Fitting a minibinder to a DUF1320 protein

A protein surface that mixes charged and greasy side chains poses an awkward chemical problem. Covering the greasy parts is favorable, but it also strips water from the charges beside them, and that cost has to be repaid. Our site, a mostly helical patch on a DUF1320 domain-containing protein from Polyangiaceae, is such a surface, with lysines, arginines and aspartates among leucines and aromatic rings.

The target sequence: MSCYVTIEDVRDLGTLPEEDIDQLEAQYPGITLRLATKISGQFDARLIKRYAAPFQEPYPDSLVDNVARVVAYRLTLKRGFNPSSEQDQLIKEEKDEALAWLKEAADSEKGLIELPRRQETPGGSSAIDKGGPFGYSEANPYLWTDAQAREPRYGE

The starting binder, 65 residues long: QRIRDMSREELLRDFYRLRRILRDYKDSKEYEEALRKFGSQTAMYAYKEDLIDRLFELGIPVDDQ

Co-folded model of the target and the binder:
């Protein structure tokens, strides 16, 4: 179980005020560590096919920074996101950038060089093949629980 | 209860619909209906994150970009 960021890493981003982090920790003890662990695991799941995840210390600075950006966003949602706040919008933009970084690392043709690559022959029966098939289906576009067929057009 | 009881198909439909509404149609009638249902834009973003977390638990990665 990976945890790539500490509460200090989230504080060091300088976007979510320390007072908000302290208040959230007072109200929900351990919330930052739980979110850091959850988000680190989500990053690992996207990275494990191509890279040597879980990673060993010292972690690449880009990994720590981008996980911390997502954690700060999750804390901001827990506090209450204010759409009129320029600072809250910056936190959301940094989260979007972190997820774009993760997508490039996991899905782009070449990936990212700063992340250690997974070795080809460690044990043969790797966990990569145990995930099974995944997918979704689009259904009735007029129900709230429906996916919209037109949305992929905005992805370019 | 709500998200825990949803099928894969329901989770994906709500996720992609909410992502589209928040990305492309913030001032539309559809956005206003969602705002009324969820109570705030913050609640809509929080629900989207809950959908992502649940889909991850089921082994279904989705792209929020």
């Amino acid at each position: 179980m990976s945890c790539y960021v500490t509460i200090e890493d989230v504080r060091d981003l300088g976007t979510l005020p320390e007072e908000d982090i302290d208040q959230l920790e007072a109200q929900y003890p351990g919330i930052t560590l739980r979110l850091a662990t959850k988000i680190s695991g989500q990053f690992d799941a996207r990275l494990i096919k191509r890279y040597a995840a879980p990673f060993q210390e010292p972690y690449p600075d880009s990994l720590v920074d981008n996980v911390a950006r997502v954690v700060a966003y999750r804390l901001t949602l827990k506090r209450g996101f204010n759409p009129s706040s320029e600072q809250d919008q910056l936190i959301k933009e940094e989260k979007d950038e972190a997820l774009a970084w993760l997508k490039e690392a996991a899905d782009s043709e070449k990936g990212l060089i700063e992340l250690p690559r997974r070795q080809e022959t460690p044990g043969g029966s790797s966990a990569i093949d145990k995930g099974g098939p995944f997918g979704y289906s689009e259904a009735n576009p007029y129900l709230w629980t429906d996916a919209q067929a037109r949305e992929p057009r905005y992805g370019e | 209860q709500r998200i825990r009881d949803m099928s894969r198909e329901e989770l994906l439909r709500d996720f992609y619909r909410l992502r589209r509404i928040l990305r492309d149609y913030k001032d539309s009638k559809e956005y206003e209906e969602a705002l009324r249902k969820f109570g705030s834009q913050t609640a809509m973003y929080a629900y989207k994150e809950d959908l992502i977390d649940r889909l991850f638990e089921l082994g279904i990665p989705v792209d929020d970009q």

Every complex here is a computer model, and every binding outcome is a prediction rather than a measurement. Each mutant is built on, and compared with, the best design so far, which we call the template. The starting design, our first template, has no reliable placement on the target.

1. Is L18I/R23K harmful or helpful? Result: Helpful, apparently, with better predicted binding. The binder now has a modelled pose, although neither I18 nor K23, both in its first helix, keeps a steady contact with the target. These conservative replacements may act through the binder's own fold, but the contacts offer no explanation, and neither can be credited alone. This mutant becomes the template.

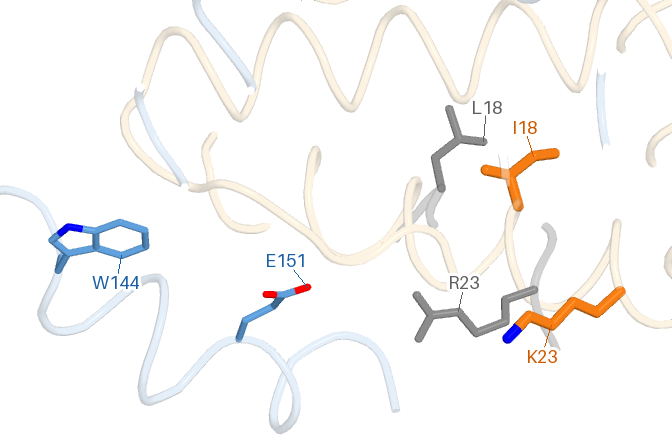
L18I/R23K near target W144 and E151, with old side chains in gray, new ones in orange and target residues in blue. In every panel, a dashed line is a polar contact in that particular model; the text counts only contacts that most of the models share.

2. Does V62K leave the binder better or worse off than the template? Result: Much worse, the prediction says. V62, in the binder's tail loop, only grazes target R46, and with lysine there the complex has no dependable pose. A positive charge may be unwelcome so near an arginine.

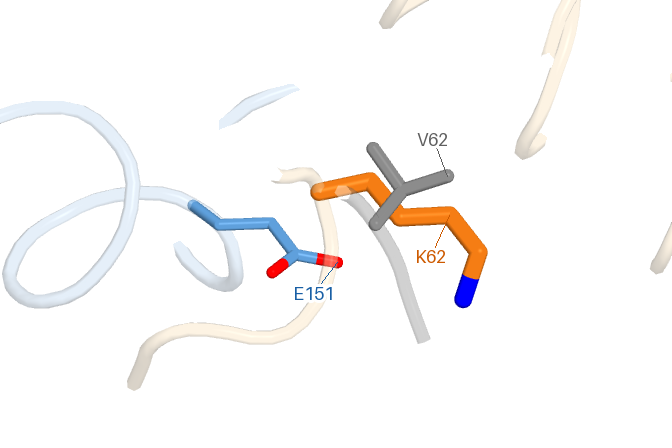
V62K laid onto the template's pose, with target E151.

3. Does D53E/Q65N make this a weaker binder? Result: Yes, far weaker in the model. D53, in the binder's third helix, rests against target K38, forms salt bridges with K38 and R74, and hydrogen bonds to Q42. Q65, at the tip of the tail, lies on target L99. The mutant cannot be placed with confidence. Both replacements keep their functional group but change its reach by one carbon, so reach may matter at either position or both.

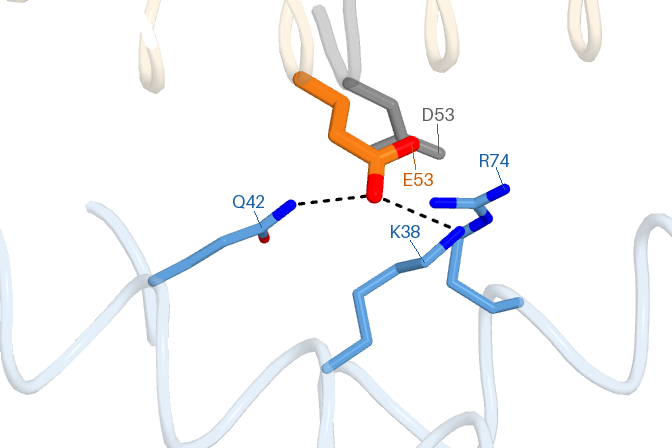
D53E with target K38, Q42 and R74.

4. Can I order F56L without worrying about losing binding? Result: No, binding is expected to drop sharply. F56, in the third helix, lies across target G41, Q42 and A45. Glycine and alanine leave a shallow stretch of helix that a flat ring can cover. Leucine is greasy too, but smaller and branched, and it yields no convincing pose, which suggests that greasiness alone is not enough.

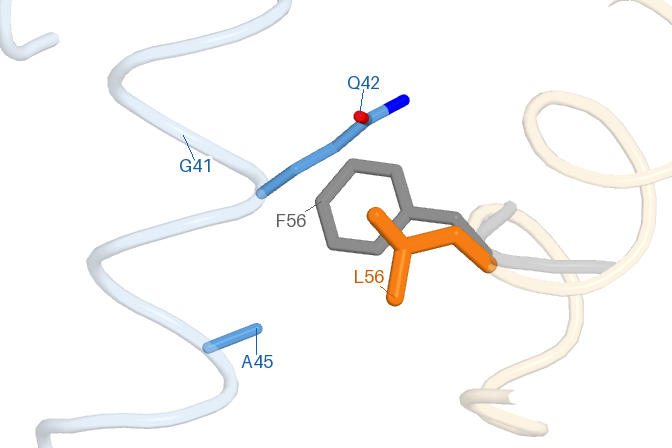
F56L laid onto the template's pose, with target G41, Q42 and A45.

5. Does R19Y hurt or help? Result: It hurts badly, going by the prediction. R19 sits in the binder's first helix and has no lasting contact with the target, yet swapping it for tyrosine leaves the pose uncertain. The contacts do not account for this loss.

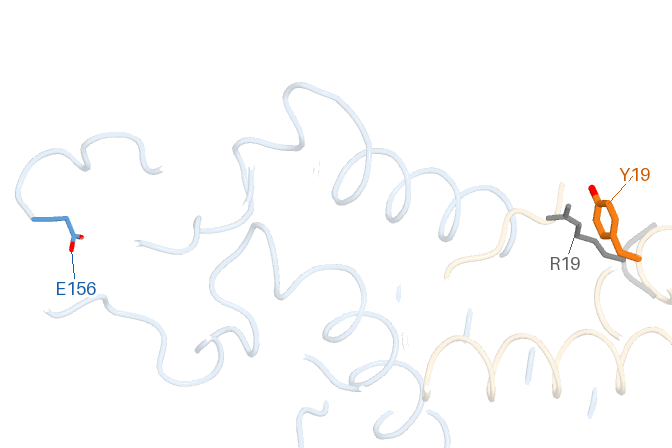
R19Y with target E156.

6. Is T42L/P61Y better or worse than the template? Result: Far worse, as modelled. Binder T42, in the third helix, touches target F81, while P61 in the tail leans on target R46. The mutant has no reliable pose. Leucine removes a hydroxyl, and tyrosine trades proline's backbone constraint for a bulky ring. Either could be the trouble, since they arrive together.

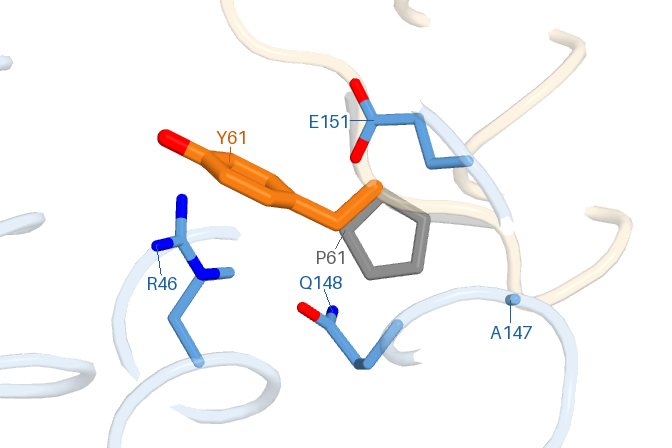
P61Y laid onto the template's pose, with target R46, A147, Q148 and E151.

7. Does E49K weaken binding? Result: Yes, the predicted loss is large. E49, in the third helix, nestles against target Y73 and R74 and makes a salt bridge with R74. Lysine reverses the charge, presumably turning attraction into repulsion, and the model no longer settles on a pose.

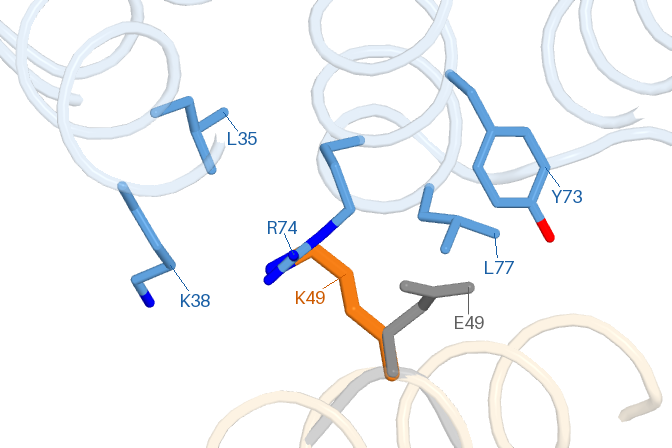
E49K laid onto the template's pose, with target L35, K38, Y73, R74 and L77.

8. Is Y45V safe to order? Result: No, binding likely falls a long way. Y45, also in the third helix, lies against target K92, and a lysine's long carbon chain makes a good resting place for an aromatic ring. Valine probably cannot reach as far, and it is less comfortable in a helix. The mutant has no trustworthy placement.

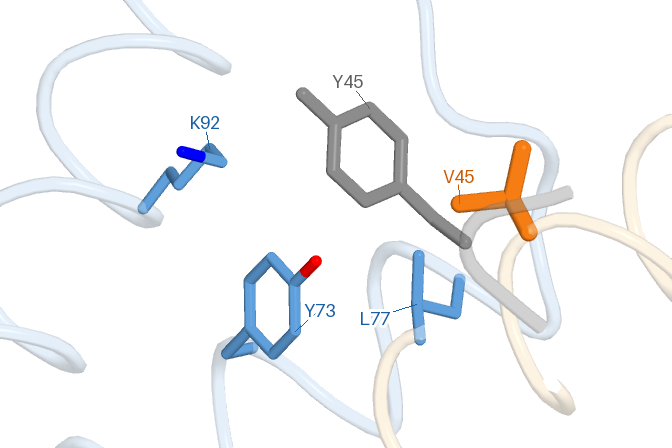
Y45V with target Y73, L77 and K92.

9. Is F56V/I60E harmful or helpful? Result: Harmful, apparently, with weaker computed binding. Valine takes away the ring that covers target G41, Q42 and A45, while glutamate puts a charge in the tail where I60 just brushes target A147. No clear pose emerges. The loss fits what F56L suggests about the ring, though I60E may share the blame.

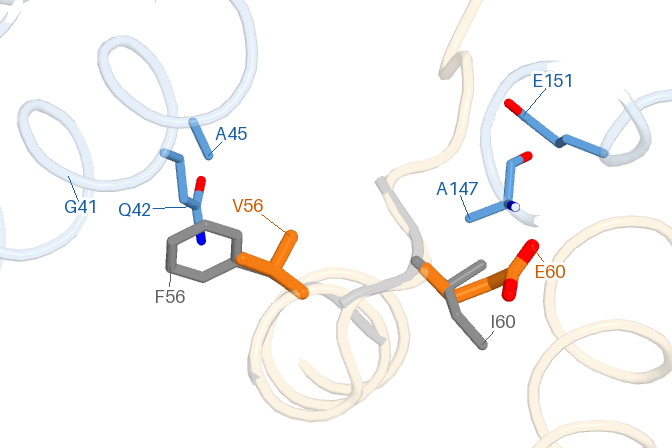
F56V/I60E laid onto the template's pose, with target G41, Q42, A45, A147 and E151.

10. Where does D53N stand against the template, better or worse? Result: Much worse, by prediction. Asparagine is nearly the size of aspartate and can still hydrogen bond, but it has no charge to offer target K38 and R74. The pose becomes unreliable. With the shape so little changed, the two salt bridges look like the essential part of what D53 does.

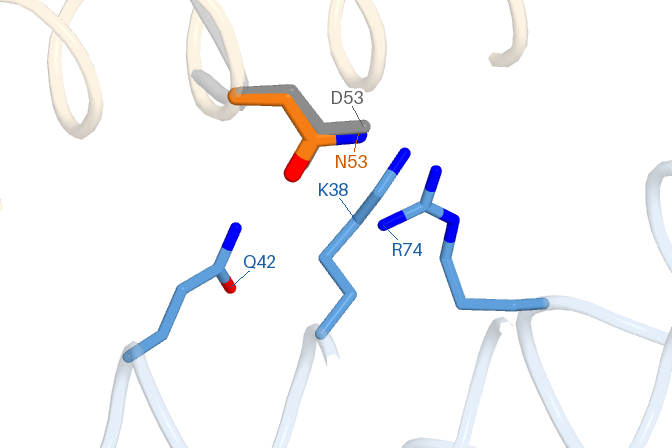
D53N laid onto the template's pose, with target K38, Q42 and R74.

11. Does A46I make the binder weaker? Result: No, it is predicted to be far stronger. A46, in the third helix, scarcely reaches target L77, whereas isoleucine packs against it. The larger side chain seems to fill a gap, burying one greasy surface against another. The pose also shifts, and Q65 in the tail gains a contact with target K103, so the benefit may extend beyond the replaced residue. The template is now L18I/R23K/A46I.

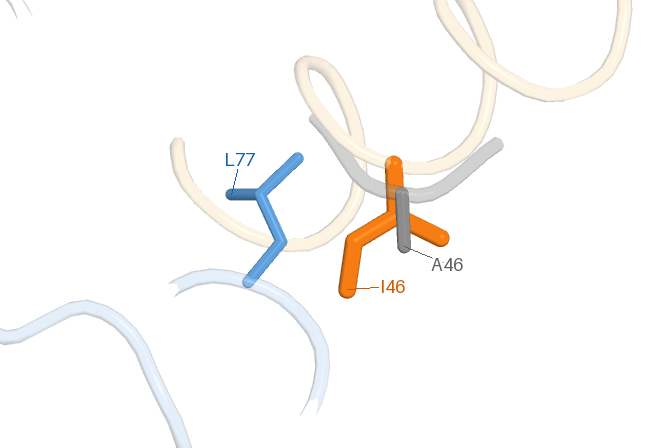
A46I with target L77.

12. Can I order R13S without fear of losing binding? Result: Yes, binding should hold about steady in the model. The pose moves, but neither arginine nor serine at this first-helix position stays in touch with the target. The long charged side chain looks dispensable here. With no clear gain, the template keeps R13.

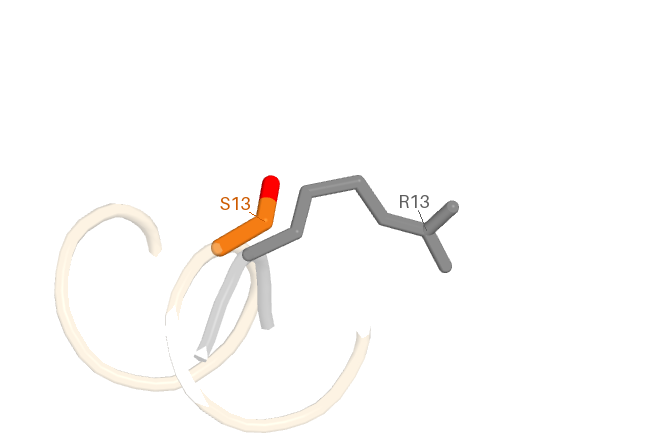
R13S, with no target residue close enough to be drawn.

13. Does F56M harm or help? Result: It appears very harmful to predicted binding. Methionine is hydrophobic and flexible, but offers no flat face to lay over target G41, Q42 and A45, and the mutant lacks a credible pose. As with leucine, a greasy chain seems a poor substitute for the ring, even with I46 in place.

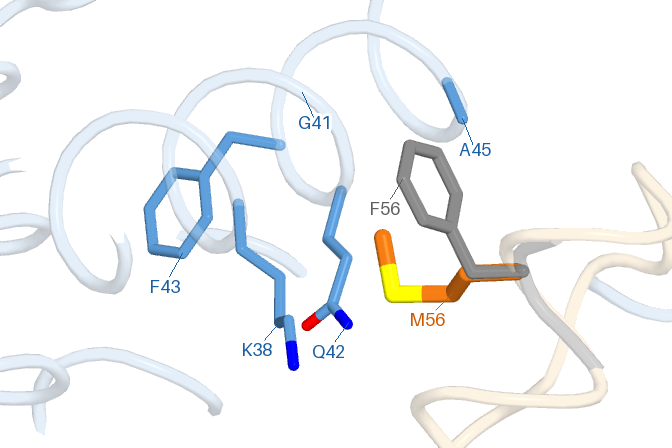
F56M laid onto the template's pose, with target K38, G41, Q42, F43 and A45.

14. Does R8I leave binding better or worse? Result: Worse, according to the model. Neither R8 nor I8, in the first helix, makes a steady target contact. The pose shifts, however, and binder Q65 loses its contact with target K103. The effect looks indirect, and the contacts do not show how it travels to the tail.

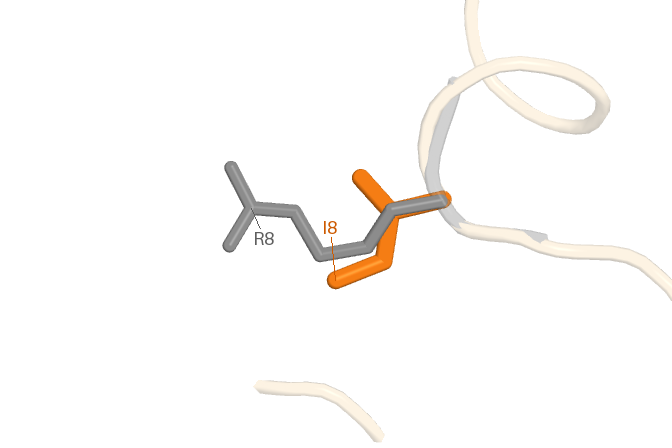
R8I, with the old binder laid onto the new pose and no target residue close enough to be drawn.

15. Is R8K a weaker binder than the template? Result: Yes, it is computed to be weaker. Lysine makes no steady target contact either, and again the pose moves and Q65 comes away from target K103. Because lysine keeps the positive charge, charge alone cannot explain both losses at position 8. Something particular to arginine may help organize the binder.

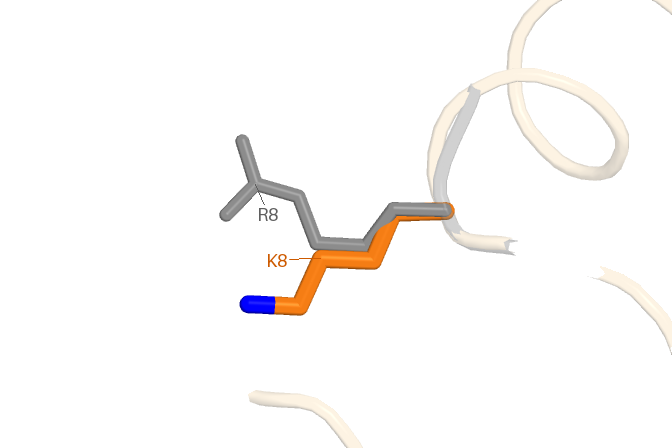
R8K, with the old binder laid onto the new pose and no target residue close enough to be drawn.

16. Can I order D53R and count on keeping binding? Result: No, a steep drop is expected. Arginine brings a long, positive side chain to the spot where aspartate pairs with target K38 and R74 and hydrogen bonds to Q42. No firm pose survives. Repulsion and crowding are both plausible, but D53N indicates that losing the negative charge is already enough.

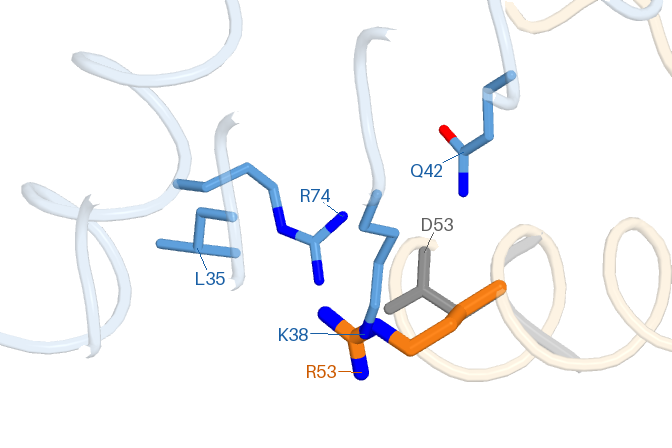
D53R laid onto the template's pose, with target L35, K38, Q42 and R74.

17. Is F56Y harmful or helpful? Result: Helpful, apparently, as predicted binding improves. Tyrosine keeps the aromatic ring and adds a hydroxyl. In a shifted pose, it still covers target Q42 and A45 but now packs against R46 in place of G41. No hydrogen bond appears for the hydroxyl, so the gain may come from how the ring sits. This mutant becomes the template.

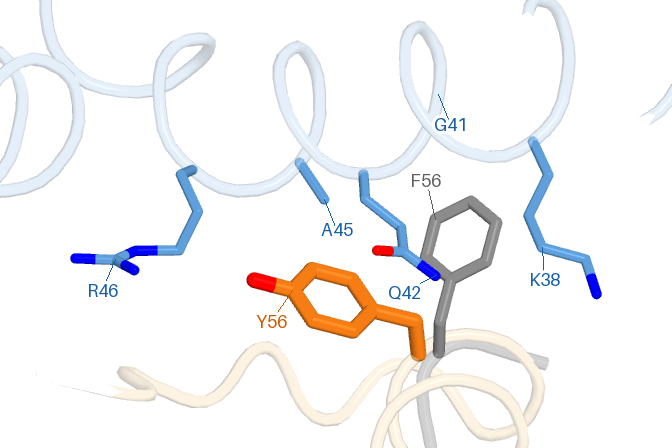
F56Y with target K38, G41, Q42, A45 and R46.

The best design overall is L18I/R23K/A46I/F56Y, with a confidently modelled interface and far better predicted binding than the start.

Its sequence: QRIRDMSREELLRDFYRIRRILKDYKDSKEYEEALRKFGSQTAMYIYKEDLIDRLYELGIPVDDQ

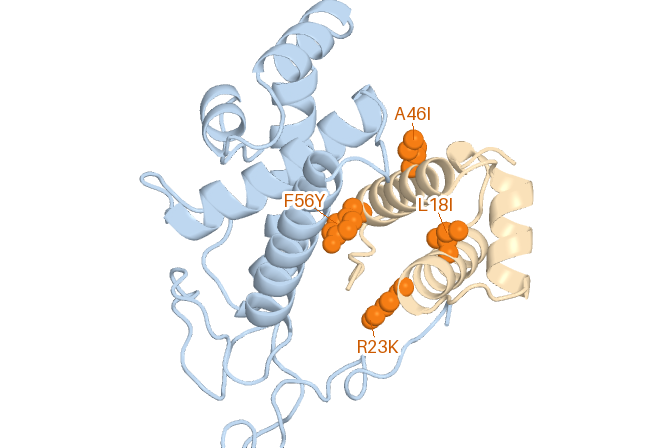
The final complex, with the target in pale blue, the binder in pale orange and side chains that differ from the start as orange spheres.

So what does this target want? The predictions favor a binder whose third helix carries the interface with well-placed acids and close-fitting hydrophobic groups. D53 pairs with target K38 and R74, and E49 also pairs with R74. Position 46 prefers isoleucine to alanine against target L77. Position 56 favors an aromatic ring over target Q42 and A45, with tyrosine the best tried, and position 45 prefers tyrosine to valine against target K92.

Other modelled contacts extend this core, though their individual worth is not established. Binder T42 packs against target F81 and hydrogen bonds to its backbone. In the tail, P61 rests on target A45 and R46, the V62 backbone hydrogen bonds to R46, D63 forms a salt bridge with K103, D64 touches L99, and Q65 lies across L99, A100 and K103. Two like-charge pairs remain untested: binder K48 near target K95, and binder D63 near target D107.

The predictions argue against neutralizing D53, putting positive charges at binder positions 49, 53 or 62, and trading the rings at 45 or 56 for aliphatic side chains. They also favor keeping R8 and R19, which seem to matter even without a steady hold on the target.